The target is a ubiquitin-like domain-containing protein from an unclassified Paenibacillus, possibly just one domain of it.

Target sequence: MQSAIITFIINSGQTETVQDLEISLGITLKQLLVLLQTAYLLPEQHQFKCEFSATGEEWNSLEDGEMLSNVIFGDGSLIRIILI

Starting antibody Fv: VH: DVQLQESGPSLVKPSQTLSLTCSVTGDSKDFEVLSWIRKFPGNRLEYMGYVLEDDLKFYNPSLKSRISITRDTSKNQYYLDLNSVTTEDTATYYCANLTLDYWGQGTLVTVSA VL: DIVLTQSPATLSVTPGNSVSLSCRASQSIDSHLHWYQQKSHESPRLLIKYATQRVSGIPSRFSGSGSGTDFTLSINSVETEDFGMYFCQQSAQTVQTFGGGTKLEIK

Structure prediction before any mutation:
Amino acid sequence: MQSAIITFIINSGQTETVQDLEISLGITLKQLLVLLQTAYLLPEQHQFKCEFSATGEEWNSLEDGEMLSNVIFGDGSLIRIILI
Amino acid sequence: DVQLQESGPSLVKPSQTLSLTCSVTGDSKDFEVLSWIRKFPGNRLEYMGYVLEDDLKFYNPSLKSRISITRDTSKNQYYLDLNSVTTEDTATYYCANLTLDYWGQGTLVTVSA
Amino acid sequence: DIVLTQSPATLSVTPGNSVSLSCRASQSIDSHLHWYQQKSHESPRLLIKYATQRVSGIPSRFSGSGSGTDFTLSINSVETEDFGMYFCQQSAQTVQTFGGGTKLEIK
């Protein structure tokens, strides 16, 4: 199964964390969010706005049903998650 | 109600790959994330990384190109591979959960010519 | 990485007396500091989580305090089974780190 190292930017309004994680690309965003909650990187019982960027300069929306392999093709992409 | 046990060789030669297994028994539903930690001679502890569902992995940047942590759900086993070892990798290796409140017993690995 | 500095390196105590062990972080970690005991030939045992929360089954003579950068583990009326190594560990960052340890030995 293909994976990539992704930089996660998680913004809770008061804090922002940045970390690199290796992620399987054969999962959806919804599945990824559950994994991040299980790893204590995201809270439960929140709504999230998620965006991706290949370079950090242009950001596009990322929807729950999107398979990560559709938008991420190698290491170095970024995912930004904003708690709503 | 979860039991963790490390297994693997106790002696590895320099430049080889150190390979260890962590076997998880008991209620594995409560044990979703597996971490590896090592303790060097002189009591220094190092967090090596973790795996969750073989889909989400973190590796300590100090080990990045040398480390691989994987899971075999059919056997409820987790694996640590550390490539290109040197004598500085001599340590006791532990598996544990993410919050480090369940630990295996540890296995000493010596890297020596 | 966040550096945790433990002091003293070694602490000799007569059973029945009380001791305090120090852990100082190189930057604020709020309350994301945990304390472990490791006896010879055993795995680490979690004593205190989140600076102050004693884990179920840990004797009440163990207590933790502090926040930010300065943390203390206190052992009231030390018993002979308490000797061994004590480590602090931070979970404020994904790269978790440990202090160098304090050896508690029976005088």
């Amino acid at each position: 199964m293909q994976s990539a190292i992704i930089t996660f930017i998680i913004n809770s309004g008061q804090t922002e964390t940045v970390q690199d994680l290796e992620i399987s690309l054969g999962i959806t965003l919804k599945q990824l969010l559950v994994l991040l909650q299980t790893a204590y990187l995201l809270p439960e019982q929140h709504q999230f706005k998620c965006e991706f960027s290949a370079t950090g300069e242009e950001w596009n929306s990322l929807e729950d049903g999107e398979m990560l392999s559709n938008v991420i093709f190698g290491d170095g992409s970024l995912i930004r998650i904003i708690l709503i | 109600d979860v039991q963790l046990q490390e297994s693997g060789p106790s002696l590895v030669k320099p430049s080889q790959t150190l390979s260890l297994t962590c076997s998880v028994t008991g209620d594995s539903k409560d044990f979703e994330v597996l971490s590896w930690i090592r303790k060097f001679p002189g009591n220094r502890l190092e967090y090596m990384g973790y795996v969750l569902e073989d889909d989400l992995k973190f590796y300590n940047p100090s080990l990045k190109s040398r480390i691989s942590i994987t899971r075999d759900t059919s056997k409820n086993q987790y694996y640590l591979d550390l490539n290109s070892v040197t004598t500085e990798d001599t340590a006791t290796y532990y598996c544990a959960n993410l919050t480090l409140d369940y630990w295996g017993q540890g296995t000493l690995v010596t890297v020596s010519a | 990485d966040i550096v945790l500095t433990q002091s003293p390196a070694t602490l000799s105590v007569t059973p029945g007396n009380s001791v305090s062990l120090s852990c100082r972080a190189s930057q604020s970690i709020d309350s994301h500091l945990h304390w472990y005991q490791q006896k010879s030939h055993e795995s680490p045992r979690l004593l205190i989580k989140y600076a102050t929360q004693r884990v179920s089954g840990i004797p009440s003579r163990f207590s933790g305090s502090g926040s930010g950068t300065d943390f203390t583990l206190s052992i009231n009326s030390v018993e002979t089974e308490d000797f061994g190594m004590y480590f602090c560990q931070q979970s404020a960052q994904t790269v978790q780190t440990f202090g160098g340890g304090t050896k508690l030995e029976i005088k």

The site spans a strand, Gln19 to Ser24, a helix bearing Leu35, Leu36, Thr38 and Ala39, and loop residues Ile27, Tyr40 and Leu41. Antibody residues are prefixed H: (heavy) or L: (light), target residues are unprefixed, and each chain is numbered sequentially. All complexes here are modeled, so every binding outcome is a prediction, not a measurement. Each round mutates the template, the best design so far.

Problem: In CDR-H2, what follows from H:Lys57 to Ala with H:Tyr59 to Asn?

Solution: Binding is predicted to diminish sharply. H:Lys57 lay against Glu22, their backbones hydrogen-bonded, while H:Tyr59 grazed it. The mutant cannot be placed reliably, and neither mutation can be blamed alone.

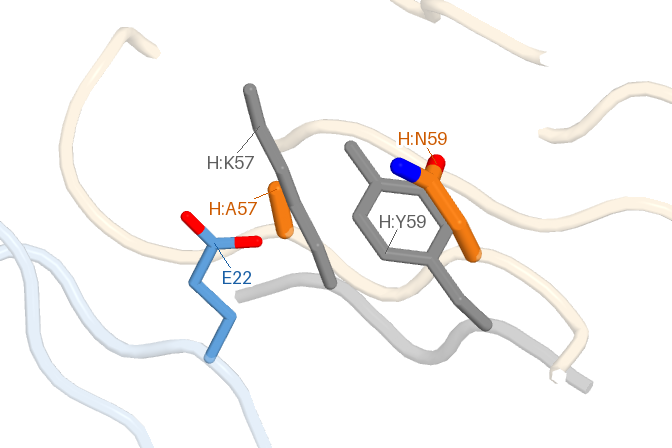
H:Lys57 to Ala and H:Tyr59 to Asn near Glu22, with old side chains gray, new ones orange and target residues blue. These views use one predicted model apiece and draw its polar contacts as dashes; the text follows the consensus of the predictions, so the two can differ.

Problem: What does H:Asp55 to Leu do in the same loop?

Solution: It is expected to enhance affinity and becomes the template. Leucine gives up one hydrogen bond to Ser24, keeps the backbone one, and reaches Ile27 and Leu35. These greasy neighbors probably suit it better than a charged aspartate. Meanwhile H:Leu52 gains Ala39 and H:Glu32 loses Thr38.

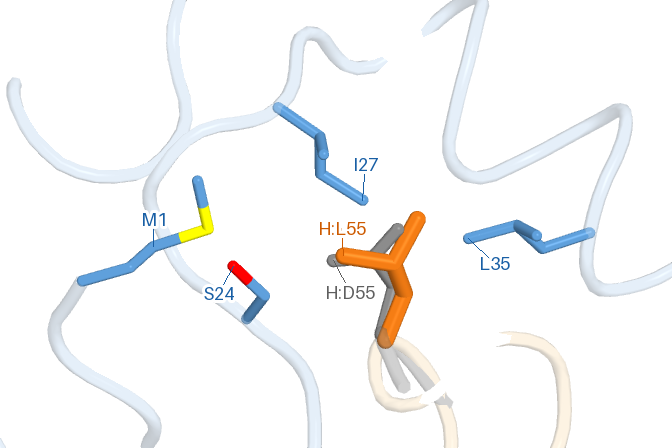
H:Asp55 to Leu, with Ser24, Ile27 and Leu35.

Problem: How does CDR-L3 take L:Gln93 to Glu with L:Thr94 to Val?

Solution: Predicted binding is about unchanged, so the template stays. Position L:93 makes no steady contact either way. L:Val94 trades a hydrogen bond to Gln19 for packing against Gln19 and Leu41, perhaps an even exchange.

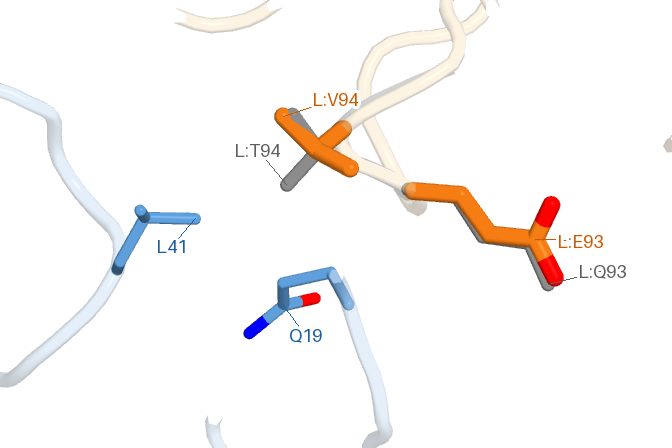
L:Gln93 to Glu and L:Thr94 to Val, with Gln19 and Leu41.

Problem: What about H:Lys57 to Ile?

Solution: This is expected to hurt. Isoleucine retains the backbone bond and packing with Glu22, though H:Leu52 loses Ala39. Lysine's positive charge may favor the acidic Glu22, even without a salt bridge.

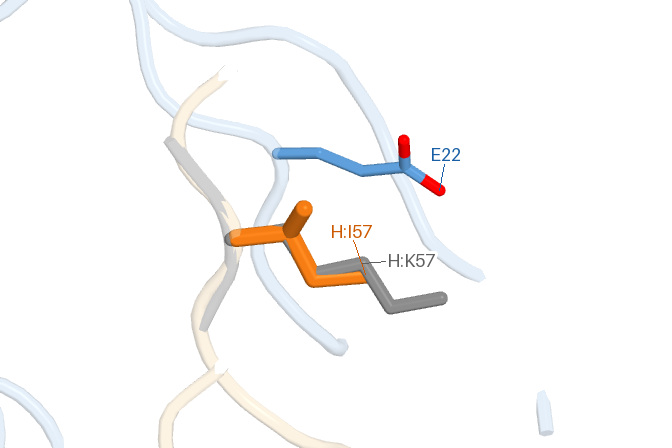
H:Lys57 to Ile beside Glu22.

Problem: How does H:Leu55 to Met fare with H:Lys57 to Thr?

Solution: The pair is much less likely to bind, by the model. Methionine preserves leucine's contacts, but the short threonine keeps only the backbone bond to Glu22, and H:Leu52 loses Ala39. Removing lysine is a plausible cause, though not isolated.

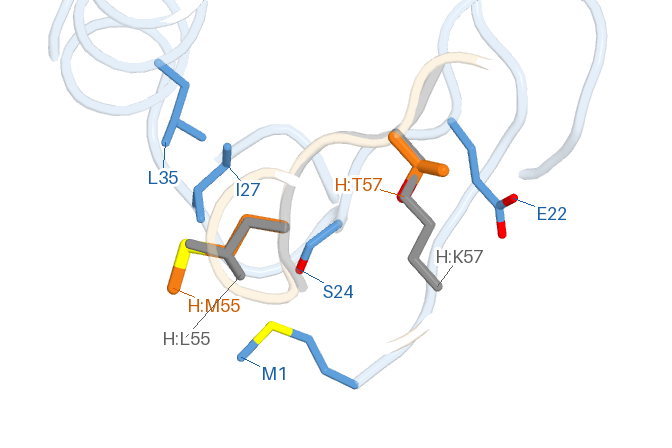
H:Leu55 to Met and H:Lys57 to Thr, with Glu22, Ser24, Ile27 and Leu35.

Problem: What happens with H:Leu56 to Glu and, in CDR-H3, H:Thr99 to Gln?

Solution: Expected affinity falls steeply. H:Leu56 nestled among Leu21, Ile23, Leu35 and Leu36, and H:Thr99 met Tyr40; now no dependable binding arrangement emerges. Burying a charge in that hydrophobic pocket is probably costly.

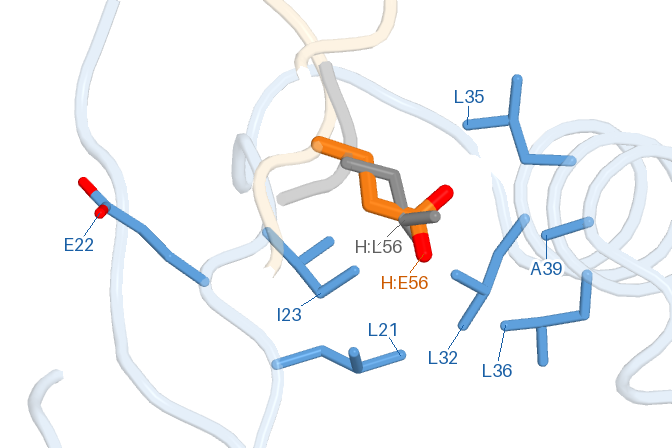
H:Leu56 to Glu, with Leu21, Ile23, Leu35 and Leu36.

Problem: What comes of H:Phe58 to Asn with H:Leu98 to Tyr?

Solution: The mutant is predicted to bind more weakly. H:Asn58 still meets Leu21 and hydrogen-bonds to the Asp20 backbone. H:Tyr98 keeps Ala39 and Tyr40 and bonds to the Ala39 backbone, while H:Glu32 regains Thr38. New hydrogen bonds may not repay the cost of stripping water from polar groups.

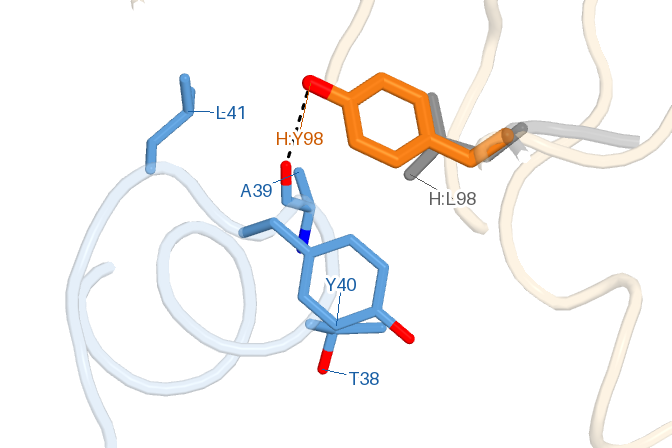
H:Leu98 to Tyr, with Ala39 and Tyr40.

Problem: What does H:Leu56 to Gln do alone?

Solution: It is expected to hurt badly, again leaving the complex uncertain. Even an uncharged polar side chain fails here, suggesting that the pocket between strand and helix needs a hydrophobic occupant.

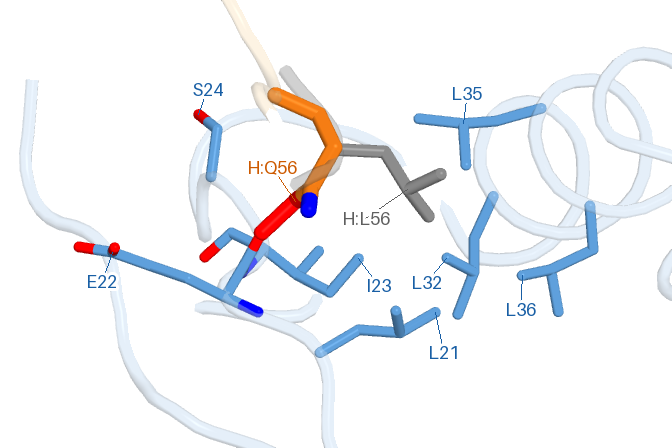
H:Leu56 to Gln, with Leu21, Ile23, Leu35 and Leu36.

Problem: What if H:Leu52 to Ala accompanies H:Leu55 to Phe?

Solution: Far weaker binding is predicted. H:Leu52 covered Leu35, Thr38 and Ala39, whereas alanine only brushes Leu35. Phenylalanine keeps leucine's contacts and adds Met1. H:Glu32 and H:Val33 pick up Thr38, and H:Glu53 meets Leu35, apparently without compensating.

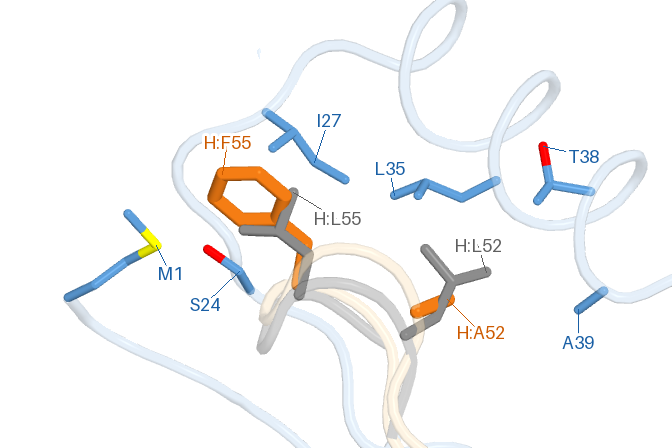
H:Leu52 to Ala and H:Leu55 to Phe, with Met1, Ile27, Leu35, Thr38 and Ala39.

Problem: And H:Leu55 to Phe by itself?

Solution: This too is expected to reduce affinity greatly, so the previous round cannot establish the cost of H:Ala52. Contacts with Ser24, Ile27 and Leu35 persist and do not explain the drop; the rigid ring may fit poorly.

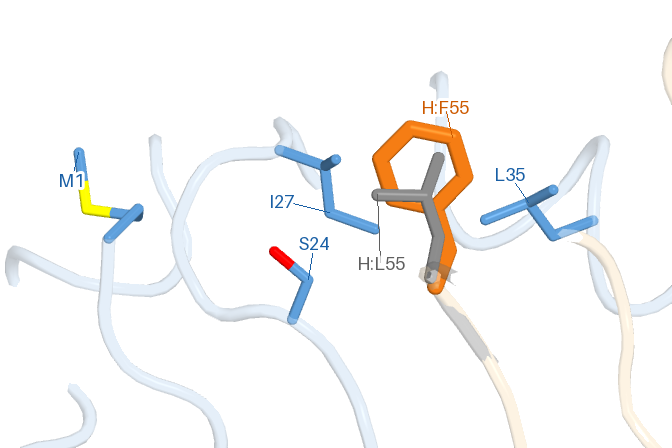
H:Leu55 to Phe, with Ser24, Ile27 and Leu35.

Problem: What is the effect of H:Val33 to Ile in CDR-H1 with L:Val95 to Leu?

Solution: The pair is predicted to boost binding, and both enter the template. H:Val33 only skimmed Thr38; the larger isoleucine rests against Thr38 and Ala39, although H:Leu52 loses Ala39. Position L:95 makes no steady contact before or after, so isoleucine is the likelier, though unproven, contributor.

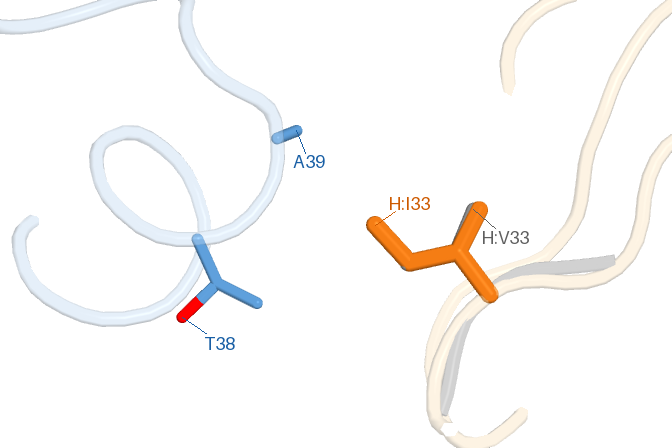
H:Val33 to Ile, with Thr38 and Ala39.

Problem: How does H:Lys57 to Ile fare alongside H:Thr99 to Lys?

Solution: The model makes this design less likely to bind. H:Lys99 leans on Tyr40, which threonine now scarcely reaches, and H:Ile57 keeps the Glu22 contacts. The result echoes that of H:Ile57 alone.

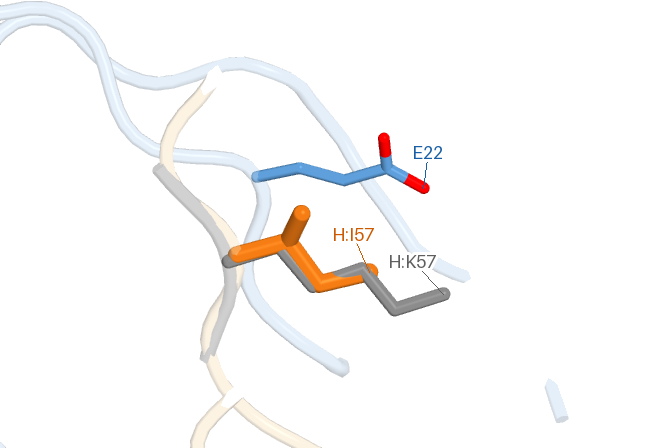
H:Lys57 to Ile near Glu22.

Problem: What about H:Lys57 to Ile with L:Ala92 to Lys?

Solution: Binding is predicted to weaken greatly. The Glu22 contacts remain and neither residue at L:92 steadily touches the target, but H:Leu56 loses Leu36. The pocket may be disturbed indirectly; which mutation does so is unclear.

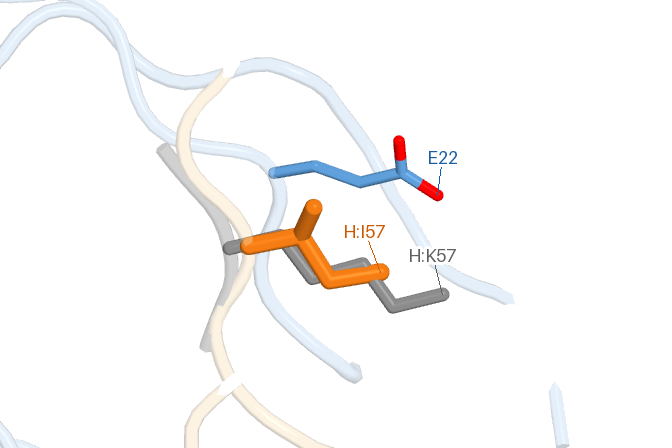
H:Lys57 to Ile, shown with Glu22.

Problem: What do H:Tyr50 to Trp and H:Tyr59 to Arg do in CDR-H2?

Solution: They are expected to help, and both join the template. Each tyrosine made only glancing contact. The broader tryptophan covers hydrophobic Leu21, Ala39 and Leu41, while arginine forms a salt bridge with Glu22.

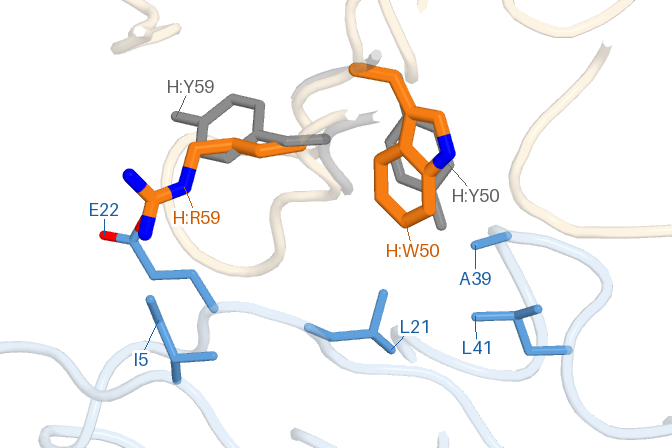
H:Tyr50 to Trp and H:Tyr59 to Arg, with Leu21, Glu22, Ala39 and Leu41.

Problem: What does reverting H:Arg59 to Tyr do?

Solution: Expected affinity hardly moves, and the template keeps arginine. Losing the Glu22 salt bridge costs little, perhaps because water competes for those charges. This points to H:Trp50 as the main source of the previous gain.

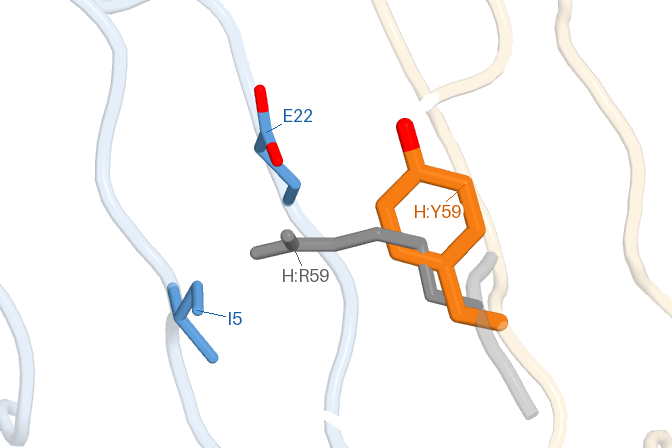
H:Arg59 to Tyr, with Ile5 and Glu22.

Problem: What results from H:Ile33 to Leu with H:Leu55 to Ile?

Solution: These swaps are predicted to diminish binding. H:Leu33 keeps Ala39 but loses Thr38. H:Ile55 retains Ile27, Leu35 and the backbone bond, but no longer presses against Ser24. Size is unchanged, so branching probably matters at one or both positions.

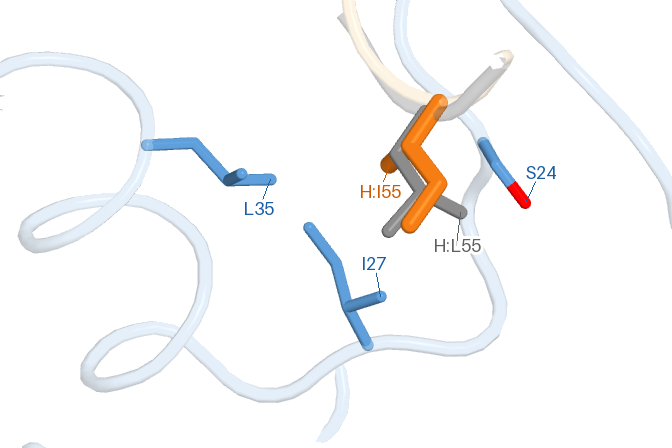
H:Leu55 to Ile, with Ser24, Ile27 and Leu35.

Problem: How does H:Leu52 to Ile fare with H:Phe58 to Gly?

Solution: The design is far less likely to bind, by the model. H:Ile52 adds Ala39 to its Leu35 and Thr38 contacts, while H:Leu98 loses Ala39. Glycine nearly abandons Leu21 and may loosen the loop, making it the likelier culprit.

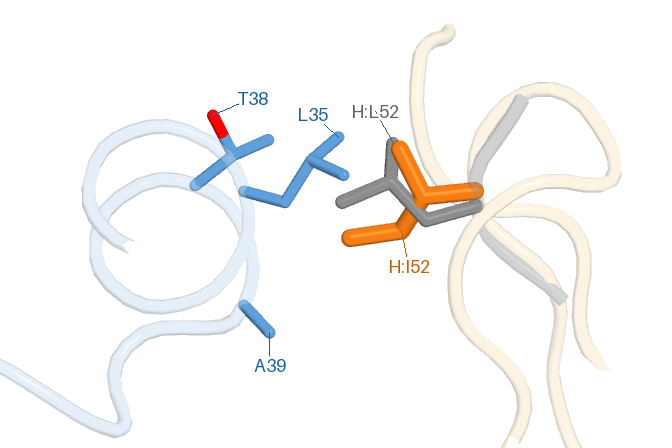
H:Leu52 to Ile, with Leu35, Thr38 and Ala39.

The best design carries H:Val33 to Ile, H:Tyr50 to Trp, H:Asp55 to Leu, H:Tyr59 to Arg and L:Val95 to Leu. It is predicted to bind far more tightly than the start, with a confidently modeled interface.

Final sequence: VH: DVQLQESGPSLVKPSQTLSLTCSVTGDSKDFEILSWIRKFPGNRLEYMGWVLEDLLKFRNPSLKSRISITRDTSKNQYYLDLNSVTTEDTATYYCANLTLDYWGQGTLVTVSA VL: DIVLTQSPATLSVTPGNSVSLSCRASQSIDSHLHWYQQKSHESPRLLIKYATQRVSGIPSRFSGSGSGTDFTLSINSVETEDFGMYFCQQSAQTLQTFGGGTKLEIK

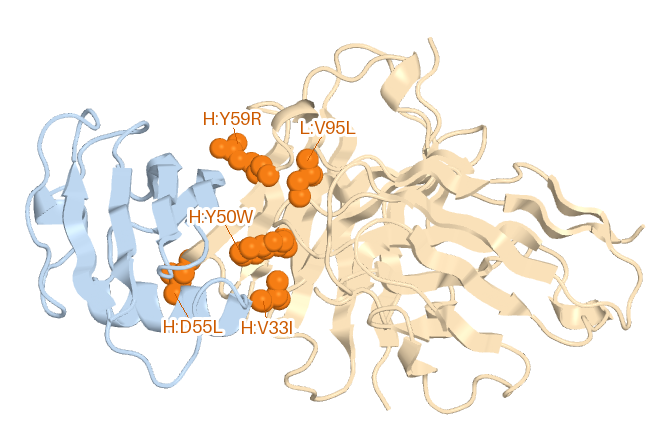
The final complex, with target pale blue, binder pale orange and mutated side chains as orange spheres.

For this target, the predictions favor well-fitted hydrophobic side chains, mostly from CDR-H2: H:Leu56 in the pocket between strand and helix, H:Leu55 against Ile27 and Leu35, and H:Trp50 over Leu21, Ala39 and Leu41. H:Ile33, H:Leu52, H:Phe58 and H:Leu98 extend that surface, though none was tested alone. Backbone hydrogen bonds from H:55 to Ser24 and H:57 to Glu22 hold the loop along the strand, with lysine preferred at H:57. The H:Arg59 salt bridge and L:Thr94 hydrogen bond appear dispensable.

The predictions argue against polar residues at H:56, aspartate or phenylalanine at H:55, replacing H:Lys57 and, more tentatively, shrinking H:Phe58. They favor a matching shape over simply adding contacts or hydrogen bonds.